# Shaping an antibody against YdcR

The target is YdcR, a putative helix-turn-helix transcriptional regulator from Pseudonocardiaceae, possibly represented here by one domain.

Target sequence: MDANTAGMAVYERVAESIREDIRAGVLKPGDKLPGNRDLAEKYDVALGTAQKALRRLQDDGWLTATPAVGVFVNELPAETDRLDVAAELRELRQAVADLTERVQRIEEGTGES

Starting antibody Fv: VH: QVQLQESGPGLVKPSETLSLTCTVSGFSVGYRSWHWVRQAPGKGLEWLGVIYDEESREYNTPFTSRLTISVDTSKNQFSLKLSSVTAADTAVYYCARLFAGDSGHWGQGTLVTVSS VL: EIVLTQSPDFQSVTPKEKVTITCRASQSIEDELHWYQQKPDQSPKLLIKHASELLSGIPSRFSGSGSGTDFTLTINSLEAEDAATYYCQQTFDDPTTFGQGTKLEIK

Co-folded model of the target and the binder:
């Protein structure tokens, strides 16, 4: 069933769930996350899956691991930076739409009856 | 009280698809991960894969090309299909909730024999 | 893949004696090691989770210890009903794996 395996990897879904909790204020900047085992139990995944999710969140700047202390929620980037990303995404979507129209016009011109 | 029960044909011909269903009672299948494990006669336990939800699965590497695990929340079931079977796929097949909370839950197991 | 090696493969023991079964992991798995008991024609039964946490309803004669790579299951006064095959399982990394099993027989 390639369609179901082509979806988001399980650790990415766990990471997104944690991001949603951070955005919603359930997890606040400076909060300590539960240990890897407790997270694995919460999301009903293998420990390695939980670890991959936490590593992705650290790599993306959401969390910081302090050795022998724990993993903590970061201060998120300023709202201006987040708005800039959204604006860039809207610009990319518009550029793709415009390019699609250009390709369609070229294809119609070359196939002109 | 979580209970799991395997069902399906006990005899499958070589090259065909082995198909089993696990019926879950006492808990909703849609909010947890569910596993398949098998045990060839006289051999140890072999983990096959897990389904987390309709969009998320992990399969043990040797089985990635032949194995499909799916879930049907309306029937509170999850299922296993293993294609292109050979005699090496003869085993007792278990559905399980592996290591969740303070207990593990296993079905009673069903023997599937691959034979002409 | 993390390999779990149990020792011994087989042991014949007298009731009331102490039995020790070991499980060694090919790399550190912290305390993500679990012990199962499987009797003939039955599904595995979880005895101990996280190396040493005894599940409710399991007799106190069972105990587990270890962390990292070396783990031990101990039965302190063997009963006849303890004749079974015992498996260790790790949940530290994907895929989850099982030891090859240790079969205990009672004289």
């Amino acid at each position: 069933m390639d369609a179901n395996t082509a979806g988001m990897a399980v650790y990415e879904r766990v990471a997104e769930s944690i991001r949603e909790d951070i955005r919603a204020g359930v997890l606040k900047p400076g909060d300590k996350l539960p240990g890897n085992r407790d997270l694995a139990e919460k999301y009903d995944v293998a420990l390695g899956t939980a670890q991959k999710a936490l590593r992705r969140l650290q790599d993306d700047g959401w969390l910081t691991a302090t050795p022998a202390v724990g993993v903590f929620v970061n201060e998120l980037p300023a709202e201006t930076d987040r708005l800039d990303v959204a604006a860039e995404l809207r610009e990319l979507r518009q550029a793709v739409a415009d390019l699609t129209e250009r390709v369609q016009r070229i294809e119609e011109g070359t196939g002109e009856s | 009280q979580v209970q799991l029960q395997e069902s399906g044909p006990g005899l499958v011909k070589p090259s065909e698809t082995l198909s089993l269903t696990c019926t879950v009672s006492g808990f909703s299948v849609g909010y947890r991960s569910w596993h398949w494990v098998r045990q060839a006669p006289g051999k140890g336990l072999e983990w096959l894969g897990v389904i987390y939800d309709e969009e998320s699965r992990e399969y043990n590497t040797p089985f990635t090309s032949r194995l499909t695990i799916s879930v049907d929340t309306s029937k509170n079931q999850f299922s296993l299909k293993l294609s292109s079977v050979t005699a090496a796929d003869t085993a007792v097949y278990y559905c399980a909730r592996l290591f969740a909370g303070d207990s593990g839950h296993w079905g009673q197991g069903t023997l599937v024999t691959v034979s002409s | 893949e993390i390999v779990l090696t149990q020792s011994p493969d087989f042991q014949s023991v007298t009731p009331k004696e102490k039995v020790t079964i070991t499980c060694r992991a090919s790399q550190s798995i912290e305390d993500e090691l679990h012990w199962y008991q499987q009797k003939p024609d039955q599904s595995p039964k979880l005895l101990i989770k996280h190396a040493s946490e005894l599940l409710s309803g399991i007799p106190s004669r069972f105990s587990g210890s270890g962390s990292g790579t070396d783990f031990t299951l101990t039965i302190n006064s063997l009963e006849a009903e303890d004749a079974a095959t015992y498996y260790c399982q790790q949940t530290f990394d994907d895929p989850t794996t099982f030891g090859q099993g240790t079969k205990l027989e009672i004289k």

The site spans helices and loops, mixing nonpolar Val10, Val45 and Leu47 with charged Arg13, Arg37 and Asp44. Target residues are unprefixed, while H: and L: mark the antibody's heavy and light chains, each numbered sequentially. All structures and binding outcomes here are computed, not measured. Each variant is compared with the template, the best design so far.

## Arginine in place of H:Ser56, phenylalanine in place of H:Arg57

Problem: What do these CDR-H2 changes do?

Solution: They are predicted to be about neutral, and the template stays. H:Arg56 trades a hydrogen bond to Arg13 for packing, while H:Phe57 finds no lasting partner.

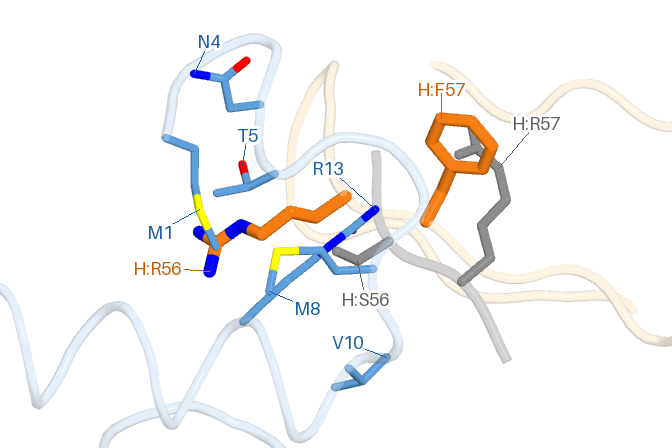
H:Arg56 and H:Phe57 (orange) are shown with the old side chains (gray) and target residues including Val10 and Arg13 (blue). Dashes in these pictures mark polar contacts in a single prediction; the text goes by what most predictions agree on, which may be fewer bonds.

## Phenylalanine in place of H:Tyr52, serine in place of H:Ala100

Problem: What if CDR-H2 drops a hydroxyl and CDR-H3 adds one?

Solution: Predicted affinity rises, and both changes are kept. The ring now lies against Val10 and Arg13 instead of Val10 and Val45, and may suit this patch by being less polar. H:Ser100 makes no stable contact, though neither change is tested alone.

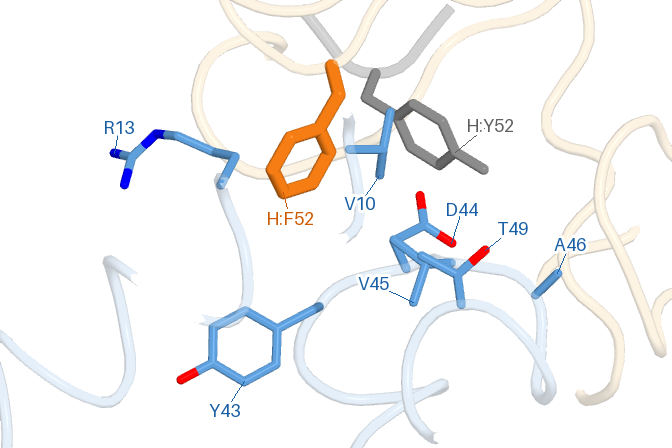
H:Phe52 appears with Val10, Arg13, Tyr43 and Val45.

## Methionine in place of H:Val50, threonine in place of L:Asp93

Problem: How does a longer CDR-H2 side chain fare alongside a less acidic CDR-L3?

Solution: This variant is expected to be a stronger binder and becomes the template. Methionine reaches Val10, which valine does not, perhaps outweighing the loss of L:Asp93's salt bridge to Lys52. Threonine only grazes Ala46.

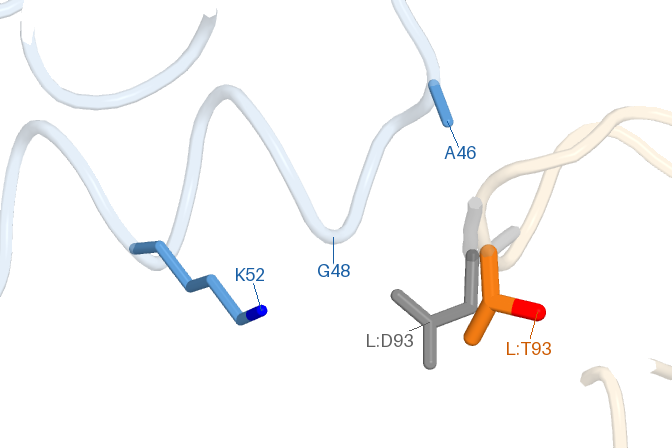
L:Thr93 is drawn with Ala46, Gly48 and Lys52.

## Leucine in place of H:Phe52, proline in place of H:Asp53

Problem: What happens with two aliphatic residues here in CDR-H2?

Solution: Predicted affinity falls sharply. In the template, the ring nestles among Val10, Arg13, Val14 and Tyr43, and the aspartate pairs with Arg13. The changes plausibly disrupt this arrangement, but no reliable pose emerges to confirm it.

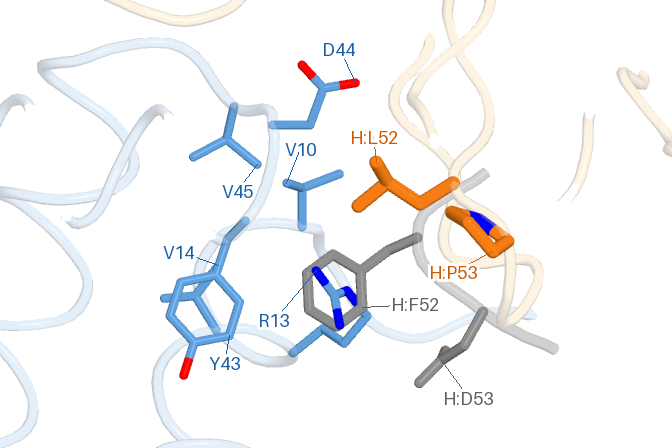
The changes to H:Leu52 and H:Pro53 are shown with Val10, Arg13 and Tyr43.

## Threonine in place of H:Ser33, alanine in place of H:Arg97

Problem: What follows from adding a methyl in CDR-H1 and removing a charge in CDR-H3?

Solution: The pair is predicted to be deleterious. Threonine hydrogen-bonds to Asp44 but no longer to Tyr43, and alanine gives up a salt bridge to Asp44. H:Glu55's backbone bond to Met8 also goes. Any of these losses could matter in this template.

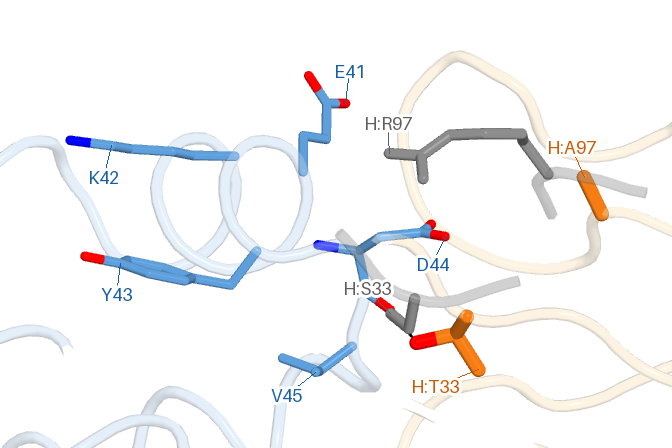
H:Thr33 and H:Ala97 appear with Tyr43 and Asp44.

## Glycine in place of H:Leu98, valine in place of L:Thr91

Problem: How does the interface respond when both CDR3 loops change?

Solution: Predicted affinity rises, giving a new template. Glycine retains the backbone bond to Asp44, and its flexibility may be what lets H:Ser100 settle against Asp44 and Val45. H:Phe99 loses its packing there, and L:Val91 lacks threonine's backbone bond to Leu47.

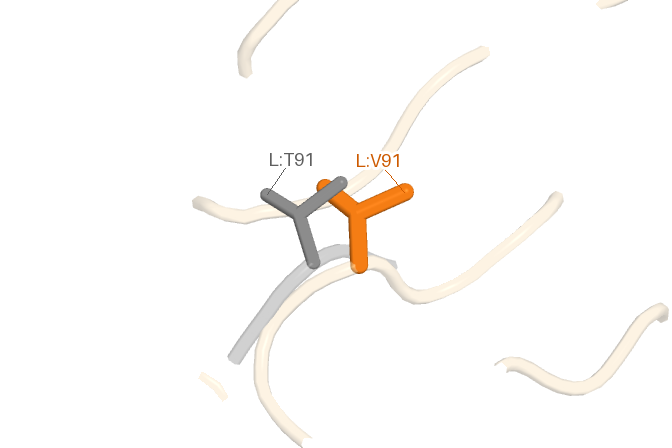
L:Val91 is shown with no target residue near enough to draw.

## Aspartate in place of H:Glu54, glutamine in place of L:Pro95

Problem: Does shortening a CDR-H2 acid while replacing a CDR-L3 proline matter?

Solution: A much weaker binder is expected. Neither original residue holds the target. H:Asp54 gains contacts with Arg13 and Met1, but H:Phe52 leaves Val14 and CDR-H1 loses hydrogen bonds to Lys42 and Asp44, possibly a poor exchange.

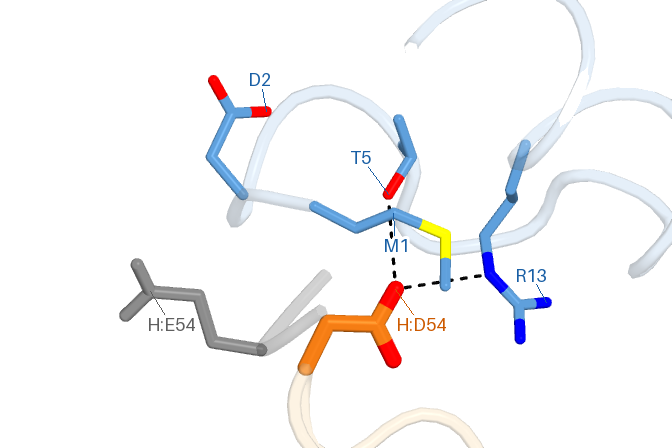
H:Asp54 is drawn with Met1 and Arg13.

## Proline in place of H:Ser28, aspartate in place of H:Glu54

Problem: What if that aspartate comes with a CDR-H1 proline?

Solution: The combination is predicted to be strongly deleterious. H:Pro28, like the serine, has no lasting contact. H:Asp54 again pairs with Arg13, while H:Met50 loses Val10 and H:Phe52 loses Val14.

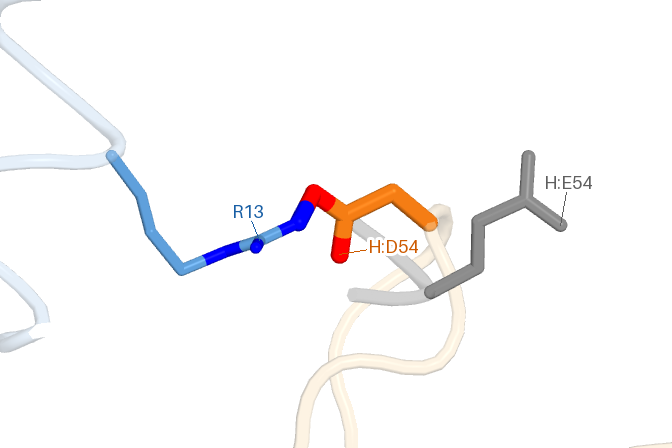
H:Asp54 appears with Arg13.

## Valine in place of H:Met50, aspartate in place of H:Glu54

Problem: And if it accompanies a return to the starting valine?

Solution: Predicted affinity falls steeply. The antibody shifts, valine misses Val10, and H:Phe52 leaves Arg13 and Val14. The new salt bridge from H:Asp54 to Arg13 apparently cannot compensate.

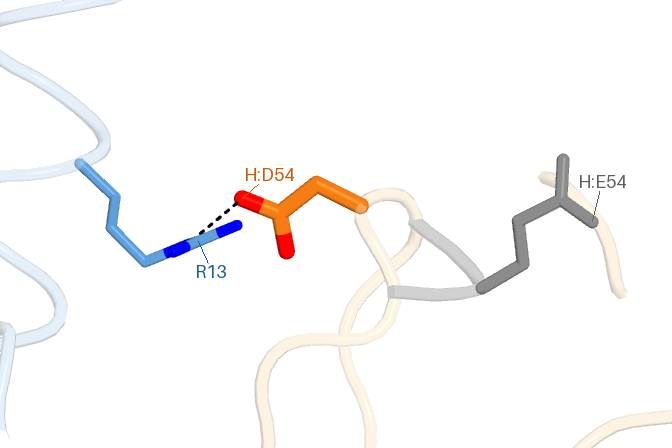
H:Asp54 is shown with Arg13, the old binder overlaid on the new pose.

## Leucine in place of H:Asp53, aspartate in place of H:Glu54, arginine in place of H:Glu55

Problem: What comes of rewriting CDR-H2's acidic stretch?

Solution: This variant is expected to bind far more weakly. Salt bridges from H:Asp53 and H:Glu55 to Arg13 give way to one from H:Asp54. In the shifted pose, leucine meets Tyr43 and arginine has no partner. The reduced negative charge may suit Arg13 poorly.

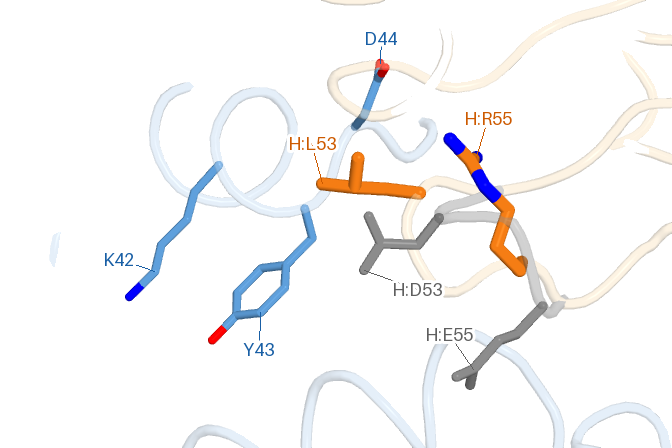
H:Leu53 and H:Arg55 appear with Lys42, Tyr43 and Asp44, the old binder overlaid on the new pose.

## Serine in place of H:Asp53, aspartate in place of H:Glu58, isoleucine in place of H:Phe99

Problem: How do smaller side chains fare across CDR-H2 and CDR-H3?

Solution: Together they are predicted to be highly deleterious. Serine holds Arg13 by a hydrogen bond instead of a salt bridge, and the other two positions have little contact before or after. H:Ser33 and H:Gly98 lose hydrogen bonds to Asp44, which may explain the cost.

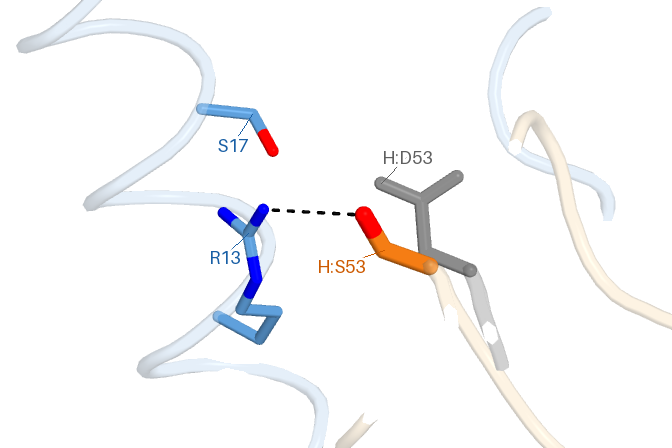
H:Ser53 is drawn with Arg13 and Ser17.

## Aspartate in place of H:Glu54, glutamate in place of L:Leu55

Problem: What does the shorter acid do alongside a new CDR-L2 charge?

Solution: Predicted affinity falls a long way. Neither residue at L:55 engages the target. H:Asp54 pairs with Arg13 as H:Phe52 loses Val14 and Tyr43, suggesting disturbed packing.

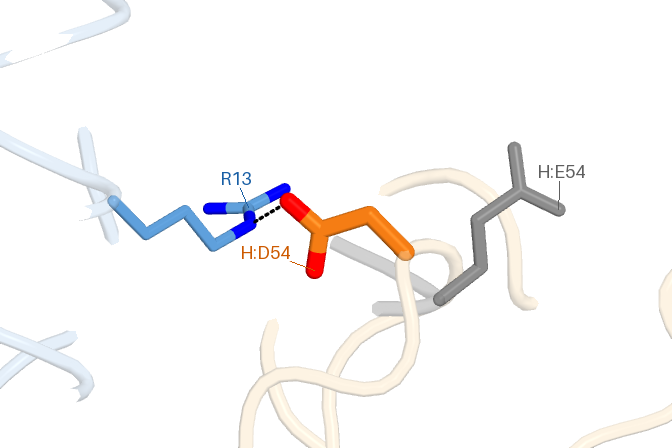
H:Asp54 is pictured with Arg13.

## Glutamate in place of H:Arg57, alanine in place of H:Glu58, leucine in place of H:Phe99

Problem: What if CDR-H2's charges are rearranged and CDR-H3 sheds a ring?

Solution: The expected result is a much weaker binder. The original residues only brush the target, so the effect seems indirect: the pose moves, and H:Gly98 and H:Ser100 lose backbone bonds to Asp44.

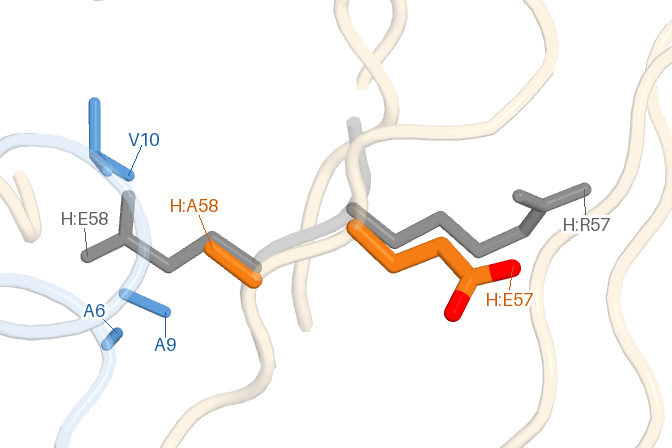
H:Glu57 and H:Ala58 appear with Ala6, Ala9 and Val10, the old binder overlaid on the new pose.

## Leucine in place of H:Asp53, aspartate in place of H:Glu54

Problem: How does this pair behave with H:Glu55 retained?

Solution: It is predicted to be severely deleterious. Leucine forfeits the salt bridge and packing with Arg13, which H:Asp54 now scarcely reaches. H:Met50 also loses Val10.

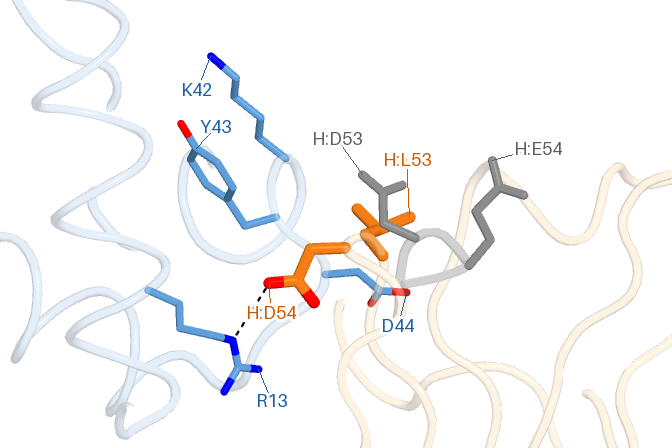
H:Leu53 and H:Asp54 are shown with Arg13 and Lys42, the old binder overlaid on the new pose.

## Asparagine in place of H:Asp53, glycine in place of H:Ser56, isoleucine in place of H:Arg97

Problem: What happens when CDR-H2 and CDR-H3 each drop a charge and a glycine enters?

Solution: The changes are predicted to be beneficial and are kept. Asparagine still rests against Arg13, trading the salt bridge for hydrogen bonds to Arg13 and Ser17. Glycine gives up serine's hold on Met8 and Val10, but may permit the new backbone bonds from H:Glu55 and H:Arg57 to Met8. Isoleucine, like the template's arginine, only skims Asp44, which gains a salt bridge from H:Arg32.

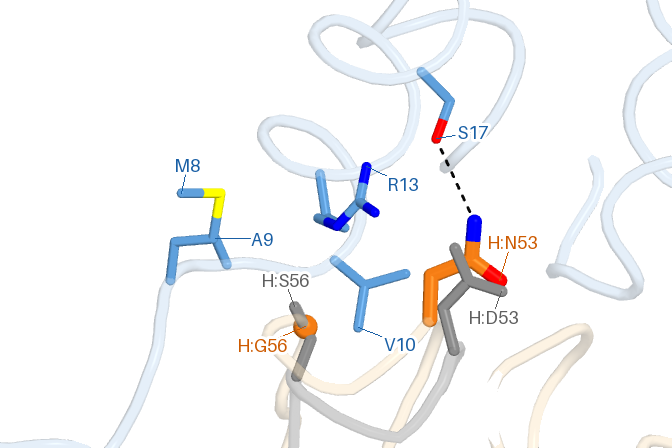
H:Gly56 and H:Asn53 appear with Met8, Arg13 and Ser17.

## What the target asks of a binder

This last variant is the best overall, with predicted affinity far above that of the starting antibody.

Final sequence: VH: QVQLQESGPGLVKPSETLSLTCTVSGFSVGYRSWHWVRQAPGKGLEWLGMIFNEEGREYNTPFTSRLTISVDTSKNQFSLKLSSVTAADTAVYYCAIGFSGDSGHWGQGTLVTVSS VL: EIVLTQSPDFQSVTPKEKVTITCRASQSIEDELHWYQQKPDQSPKLLIKHASELLSGIPSRFSGSGSGTDFTLTINSLEAEDAATYYCQQVFTDPTTFGQGTKLEIK

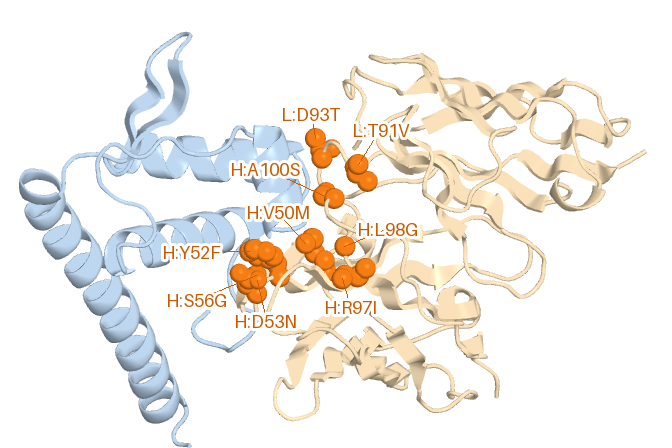
The final complex shows the target in pale blue, the binder in pale orange and the changed side chains as orange spheres.

The predictions favor nonpolar packing around Val10, from a long H:Met50 and an aromatic H:Phe52. Arg13 is served by polar H:Asn53 and acidic H:Glu55, while the CDR-H2 backbone pairs with Met8. Asp44 is held by basic H:Arg32, small polar H:Ser33 and the backbone from H:Gly98 to H:Gly101. Glycines may help both CDR-H2 and CDR-H3 fit. On the light chain, the acids L:Asp31 and L:Glu32 meet Arg37, aromatic L:Phe92 covers Leu47, and L:Asp94 bonds to Thr49, although these positions are never varied.

The predictions disfavor combinations that loosen H:Phe52's packing or strip hydrogen bonds from Asp44. They also argue against H:Asp54: it is never tested alone, but every variant carrying it is expected to bind far more weakly, even when it adds a salt bridge.